# Residue replacements in a minibinder against a SUI1 domain-containing protein

The target is a SUI1 domain-containing protein from leotiomyceta.

Target sequence: MSIENLKTFDPFAEADEDTGETKQSQNYIHIRIQQRNGRKTLTTVQGLPKKFDQKKILKVIKKKFACNGTIVSDTEMGDVIQLQGDQRKDVQEFLTDKKEGLELDVKTIKVHGF

Starting binder: QKYLSYEEGMRKLNRLFDKLMAGEGDDDEIIRQMEEVSNQLSPKLKEFEKSNIEYAKEYAEERKAAQ

Modelled complex:
Amino acid sequence: MSIENLKTFDPFAEADEDTGETKQSQNYIHIRIQQRNGRKTLTTVQGLPKKFDQKKILKVIKKKFACNGTIVSDTEMGDVIQLQGDQRKDVQEFLTDKKEGLELDVKTIKVHGF
Amino acid sequence: QKYLSYEEGMRKLNRLFDKLMAGEGDDDEIIRQMEEVSNQLSPKLKEFEKSNIEYAKEYAEERKAAQ
Repeated sequence: MSIENLKTFDPFAEADEDTGETKQSQNYIHIRIQQRNGRKTLTTVQGLPKKFDQKKILKVIKKKFACNGTIVSDTEMGDVIQLQGDQRKDVQEFLTDKKEGLELDVKTIKVHGF
Repeated sequence: QKYLSYEEGMRKLNRLFDKLMAGEGDDDEIIRQMEEVSNQLSPKLKEFEKSNIEYAKEYAEERKAAQ
């Protein structure tokens, strides 16, 4: 009977419903996947806390994962780390690792496309 | 001037992407909706997000071929 079940077709309505509290109390780090020119996979990391030096983090990641990478900066997107390949699992592990990583809480990280 | 904010746009695209990857719903319709959201982003942001939509299209095609 509820119109809410039909609104699952409307991603905009669901998006409004889901985001009521996340902006203020849960700033997520988003690890996403992209594909360029049909075959080249990229991993993006957005939303890292500002206390971290993005350039130093990228340097460590490039060495540790043996991949290319860059930082894209934008007034709306902020700083976005882009890595060659599908590095989603390796990035999540690095961000949360307490010995060689950033010791971030896994609950603050969203990995998309699994 | 009438563009979605990046945060709103990315949130909507991420939900559609995750829904497609989970096999929830019609892949072609989900991709159409992703393109619709992308068209509401500024040209720069639309170009940045194009790669996510390309990944989704390739994944959906591979799924159809496996059926």

All structures and binding effects described here are inferred by computation, not observed in experiments.

## Design 1: E7->Y/N52->F

E7->Y/N52->F is predicted to be tolerated, with no clear change, so the starting binder remains the baseline. Binder N52 hydrogen-bonds to the backbone of target I33, whereas F52 rests against target R32 and Q34. The new Y7 only grazes target Q26. Added packing may offset the lost bond.

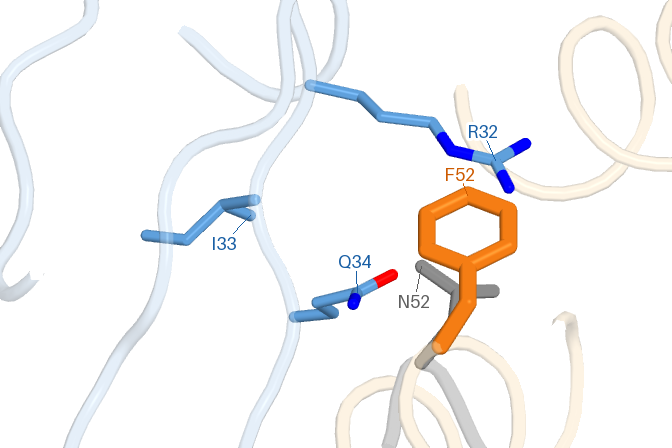
N52->F beside target R32, I33 and Q34, with the old side chain gray, the new one orange and target residues blue. The close-ups each come from a single predicted structure, whose polar contacts are dashed; the discussion ignores those that don't recur across predictions.

## Design 2: E7->Y/G9->A/R11->E/N52->F

The predicted effect of E7->Y/G9->A/R11->E/N52->F is positive, and this becomes the baseline. The pose shifts: F52 lies against target R32, and binder N14 gains a hydrogen bond to target H30. Only A9 and E11 distinguish this from design 1, and neither holds a steady target contact. Alanine may stabilize the first helix, but its share cannot be separated.

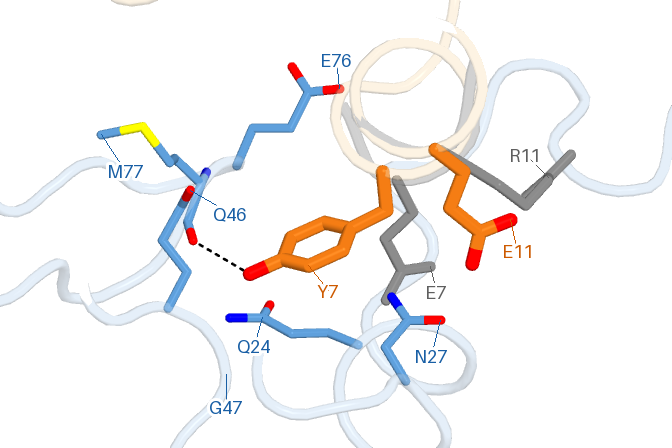
E7->Y and R11->E near target Q46, G47, E76 and M77, with the old binder laid onto the new pose.

## Design 3: M10->T/D18->L

M10->T/D18->L is predicted to be severely damaging, leaving no reliable binding pose. In the baseline, M10 packs against target H30 and D18 hydrogen-bonds to target H112. Threonine has less reach and a leucine side chain cannot form that bond, so either could be responsible.

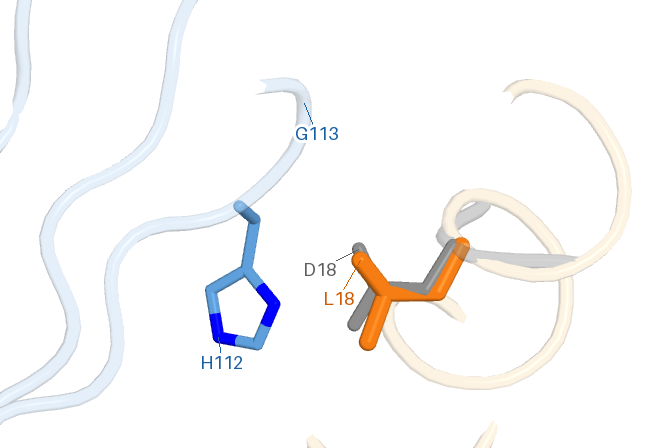
D18->L laid onto the baseline pose, beside target H112 and G113.

## Design 4: Y7->E/S51->D

Y7->E/S51->D has a strongly negative predicted effect. D51 forms a salt bridge with target R36 but lacks the backbone hydrogen bond that S51 makes to target Q35. E7 gives up tyrosine's light contacts with target G47, E76 and M77. The new charge pair is evidently not enough to carry the combination.

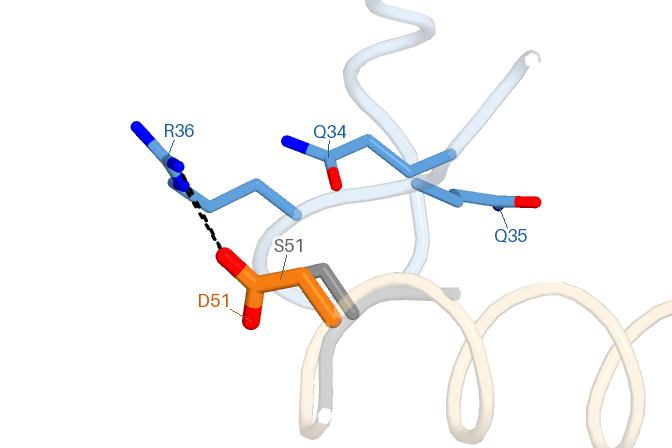
S51->D with target Q34, Q35 and R36.

## Design 5: D27->P/L45->G

D27->P/L45->G is predicted to be advantageous, and both replacements are kept. G45 surrenders most of leucine's packing against target E76 and M77, while binder S42 gains a hydrogen bond to E76. Binder K44 and M10 now pack against target D74 and Q46, respectively. Removing bulk may let neighboring residues settle closer, though P27, away from the target, could contribute through the fold.

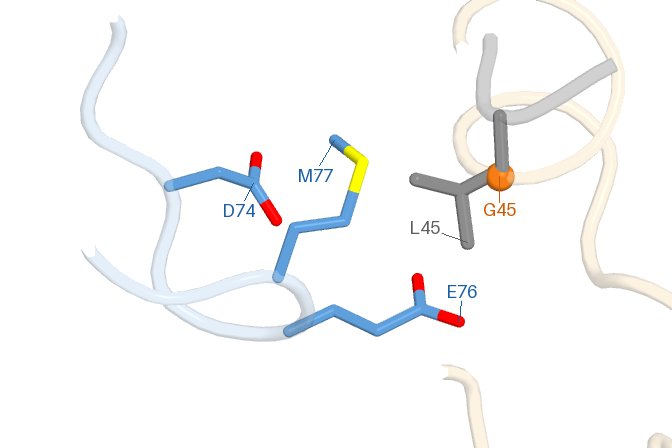
L45->G with target D74, E76 and M77.

## Design 6: M21->L/F52->Y

For M21->L/F52->Y, the prediction is strongly negative. L21 still meets target G113. Y52 keeps its contact with target R32 and its backbone hydrogen bond to target Q34, but stops packing against Q34. The added hydroxyl may fit poorly, although such modest changes hardly explain so large a drop.

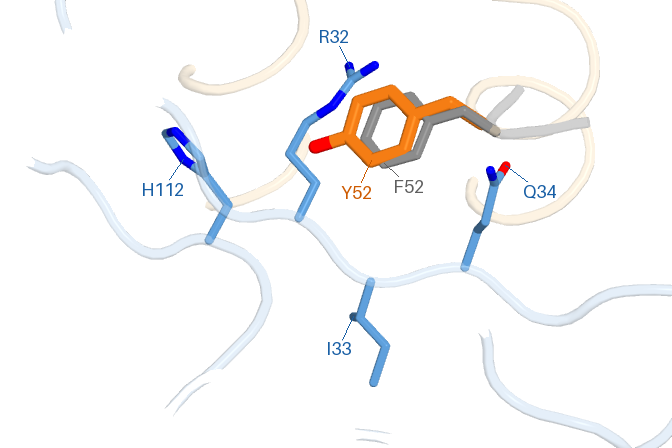
F52->Y among target R32, I33, Q34 and H112.

## Design 7: M10->N/A56->V

M10->N/A56->V is predicted to be highly damaging, and the binder cannot be placed with confidence. Baseline M10 spans target H30 and Q46, while A56 has no stable partner. Short, polar asparagine is probably a poor substitute for methionine, though valine may also weaken the third helix.

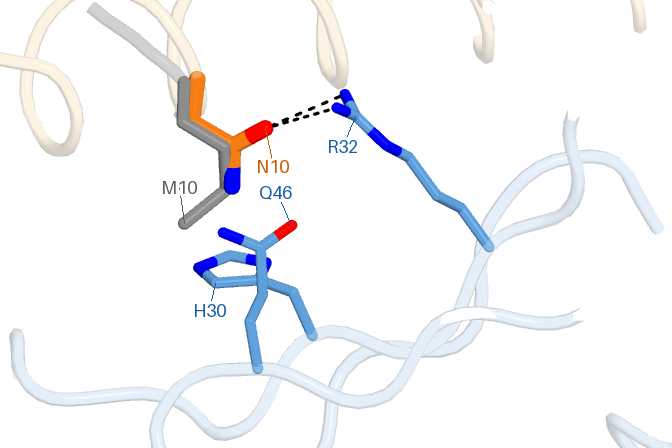
M10->N with target H30, R32 and Q46.

## Design 8: M10->H/E11->V

The predicted effect of M10->H/E11->V is sharply negative, with no dependable pose. In the current baseline, E11 hydrogen-bonds to target S25 and H30, and M10 also leans on H30. Valine cannot supply those bonds and histidine is stiffer than methionine, so two neighboring contacts may fail together.

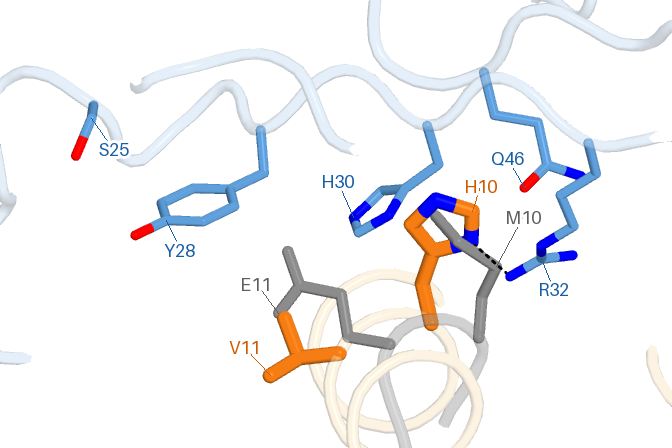
M10->H and E11->V with target S25, Y28, H30, R32 and Q46.

## Design 9: L4->M

L4->M is predicted to be advantageous and joins the baseline. Neither side chain at this loop position steadily touches the target. Binder S51 gains a hydrogen bond to target Q34 elsewhere, so any benefit appears indirect.

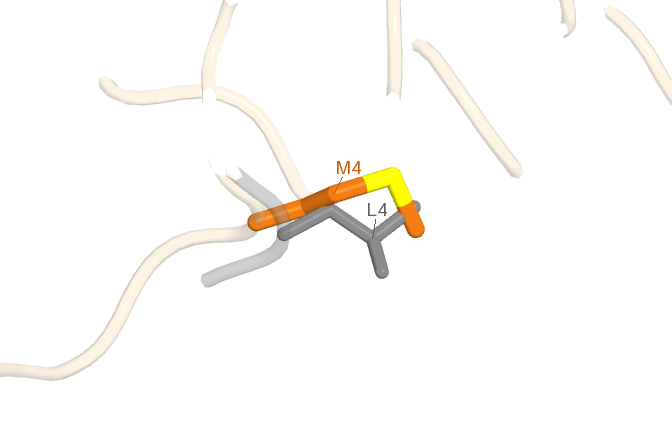
L4->M, with no target residue close enough to draw.

## Design 10: M21->Q/F48->N/E54->Q/E58->N

M21->Q/F48->N/E54->Q/E58->N is predicted to be very damaging, and no convincing complex forms. Baseline F48 covers hydrophobic target M77 and V80, and M21 meets target G113, whereas E54 and E58 contribute little contact. Making the two nonpolar residues polar is the likeliest cause.

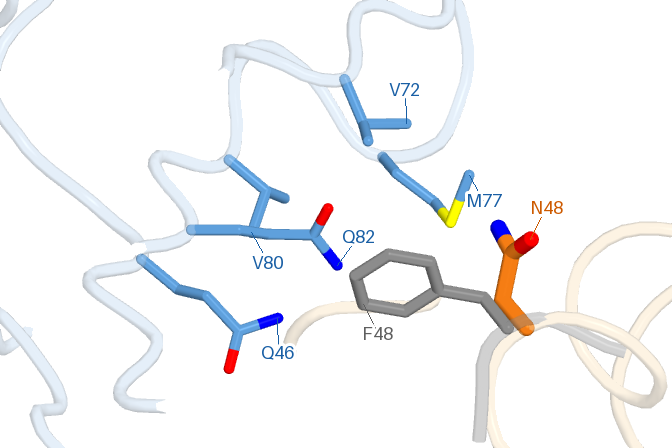
F48->N laid onto the baseline pose, with target Q46, V72, M77, V80 and Q82.

## Design 11: E11->R/M21->L

A large negative effect is predicted for E11->R/M21->L, whose placement is uncertain. Arginine reverses the charge of a hydrogen-bond partner of target H30, and leucine puts a branched side chain opposite target G113. M21->L also appears in design 6, which casts suspicion on it without isolating it.

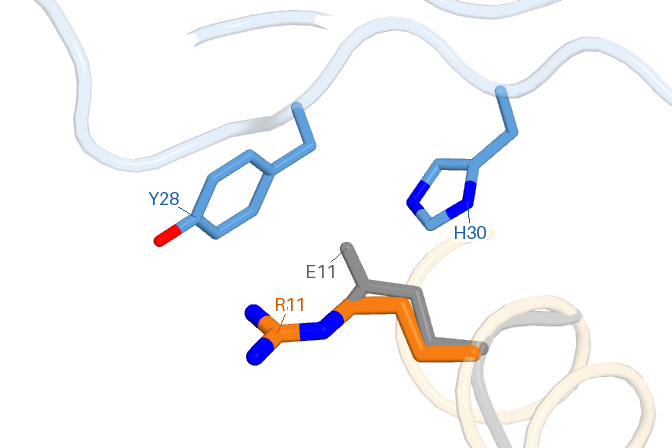
E11->R laid onto the baseline pose, beside target Y28 and H30.

## Design 12: Y6->K/M21->N/E54->W/E58->Y

Y6->K/M21->N/E54->W/E58->Y is predicted to be severely damaging, without a trustworthy pose. Baseline Y6 hydrogen-bonds to target Q46 and lays its ring against target E76 and M77. Lysine is unlikely to fill both roles, and N21 may lose the packing on target G113. The two added aromatics do not rescue the design.

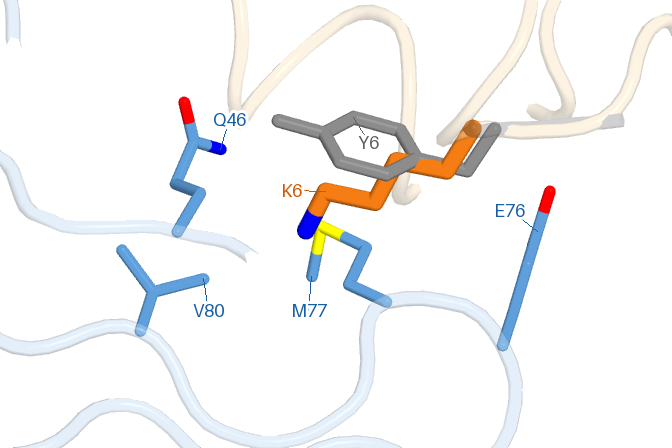
Y6->K laid onto the baseline pose, with target Q46, E76, M77 and V80.

## Design 13: E11->Y/N14->T/S42->N/F52->Y

With E11->Y/N14->T/S42->N/F52->Y, the predicted effect is strongly negative and the pose is unresolved. All four original residues touch the target: N14 hydrogen-bonds to its H30, R32 and H112, E11 to its H30 and S42 to its E76, while F52 covers its R32 and Q34. Disruption of this polar network is plausible, but no single replacement can be blamed.

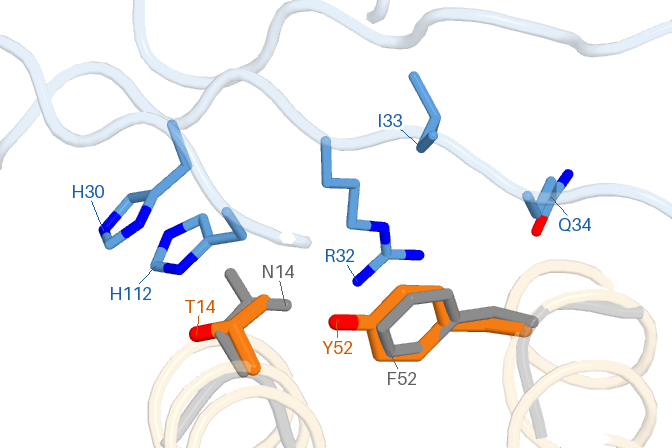
F52->Y and N14->T laid onto the baseline pose, with target H30, R32, Q34 and H112.

## Design 14: Y6->Q/M10->H/F52->E/Y55->Q

Y6->Q/M10->H/F52->E/Y55->Q is predicted to be highly damaging, again with no credible placement. Three aromatics and a methionine become more polar, including Y55, which lies along target Q34 and Q35. Both contacting helices probably lose packing surface at once.

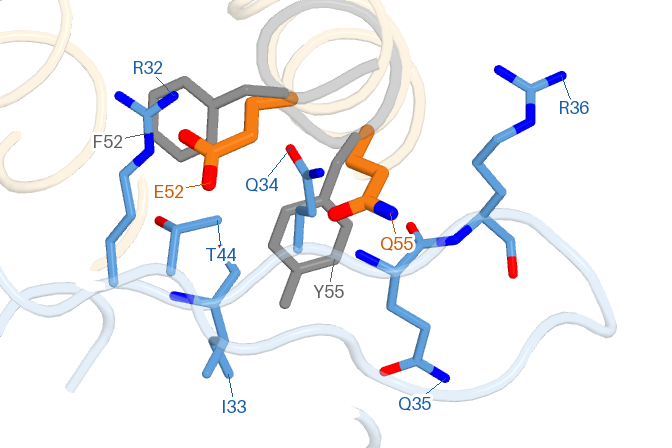
F52->E and Y55->Q laid onto the baseline pose, along target R32 through R36 and T44.

## Design 15: F48->W

F48->W alone has a strongly negative predicted effect. Tryptophan retains target M77 and V80 and also reaches target V72, while binder F52 loses its backbone hydrogen bond to target Q34. The larger ring may disturb the seating of the third helix despite touching more of the target.

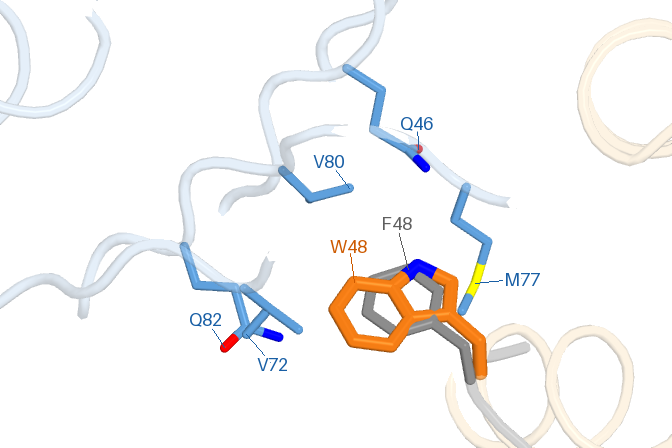
F48->W among target Q46, V72, M77, V80 and Q82.

## Design 16: K46->R

K46->R is predicted to be tolerated but essentially neutral, so the baseline keeps K46. The charge is conserved, and neither residue engages the target steadily.

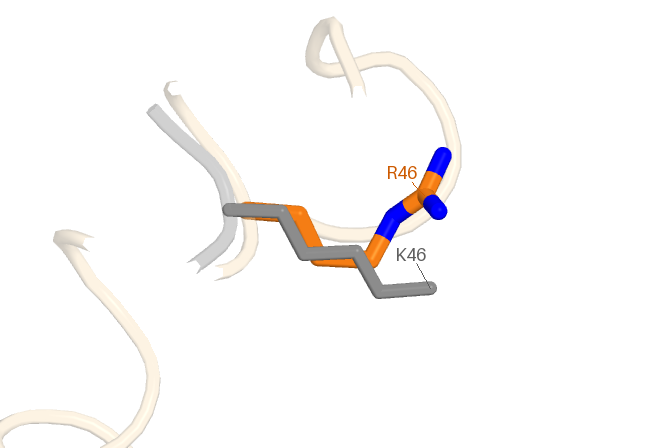
K46->R, with no target residue near enough to show.

## Design 17: Y59->E/E62->K

The predicted effect of Y59->E/E62->K is positive, and the pair is carried forward. Neither position holds a target contact before or after, so the interface does not explain the gain. Glutamate and lysine three residues apart could stabilize the third helix by pairing.

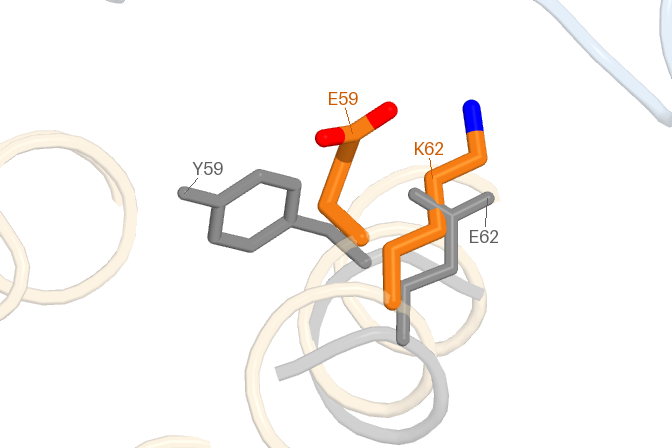
Y59->E and E62->K, with no target residue within drawing range.

## Design 18: E11->R

E11->R is predicted to be damaging, and E11 stays. Glutamate hydrogen-bonds to and packs against target H30, which arginine merely brushes. Binder M10 also loses target Q46, and new contacts between binder Y7 and target M77 do not compensate. This suggests that H30 prefers a hydrogen-bond acceptor here.

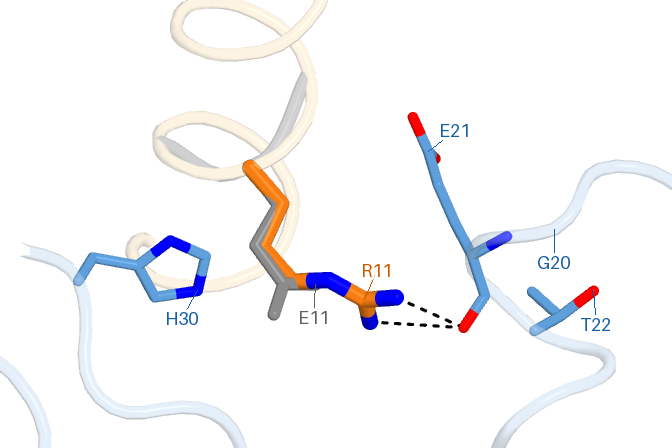
E11->R near target G20, E21, T22 and H30, with the old binder laid onto the new pose.

## What the predictions favor

Design 17 is the best overall, with a large predicted advantage over the start. It carries L4->M/E7->Y/G9->A/R11->E/D27->P/L45->G/N52->F/Y59->E/E62->K.

Final binder: QKYMSYYEAMEKLNRLFDKLMAGEGDPDEIIRQMEEVSNQLSPKGKEFEKSFIEYAKEEAEKRKAAQ

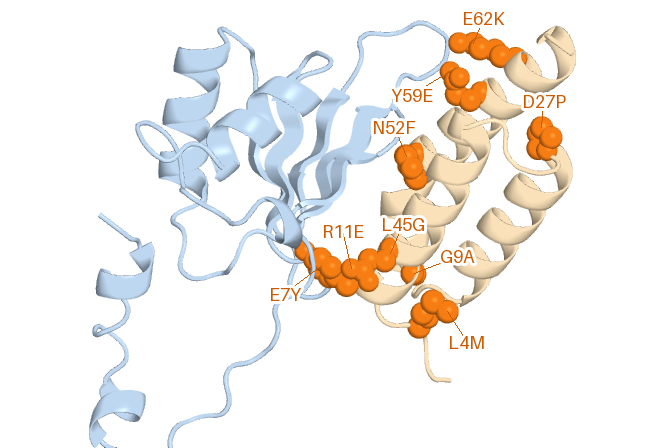
The final complex, with the target pale blue, the binder pale orange and side chains that differ from the start as orange spheres.

In the confidently modelled final interface, the binder's first and third helices meet the target's strands and adjoining loops. On the first helix, the predictions favor a hydrogen-bonding aromatic at Y6 for target Q46, E76 and M77, and flexible nonpolar side chains at M10 and M21. Binder E11, N14 and D18 supply polar partners for target H30, R32 and H112. Of these preferences, only that for E11 rests on a single replacement.

On the third helix, they favor a phenylalanine-sized ring at 48 against target M77 and V80, and aromatic F52 and Y55 along target R32 through Q35. Binder K44 and E49 form salt bridges with target D74 and R32, and binder S42 and S51 hydrogen-bond to target E76 and Q34. Glycine at 45 is favored in combination with P27, and positions outside the interface also offer predicted gains.

The predictions argue against enlarging F48 to tryptophan or reversing the charge at 11. With less certainty, because the replacements come in groups, they disfavor polar residues at 10, 21 and 48, leucine at 21, tyrosine at 52, and removal of the interface's aromatic rings.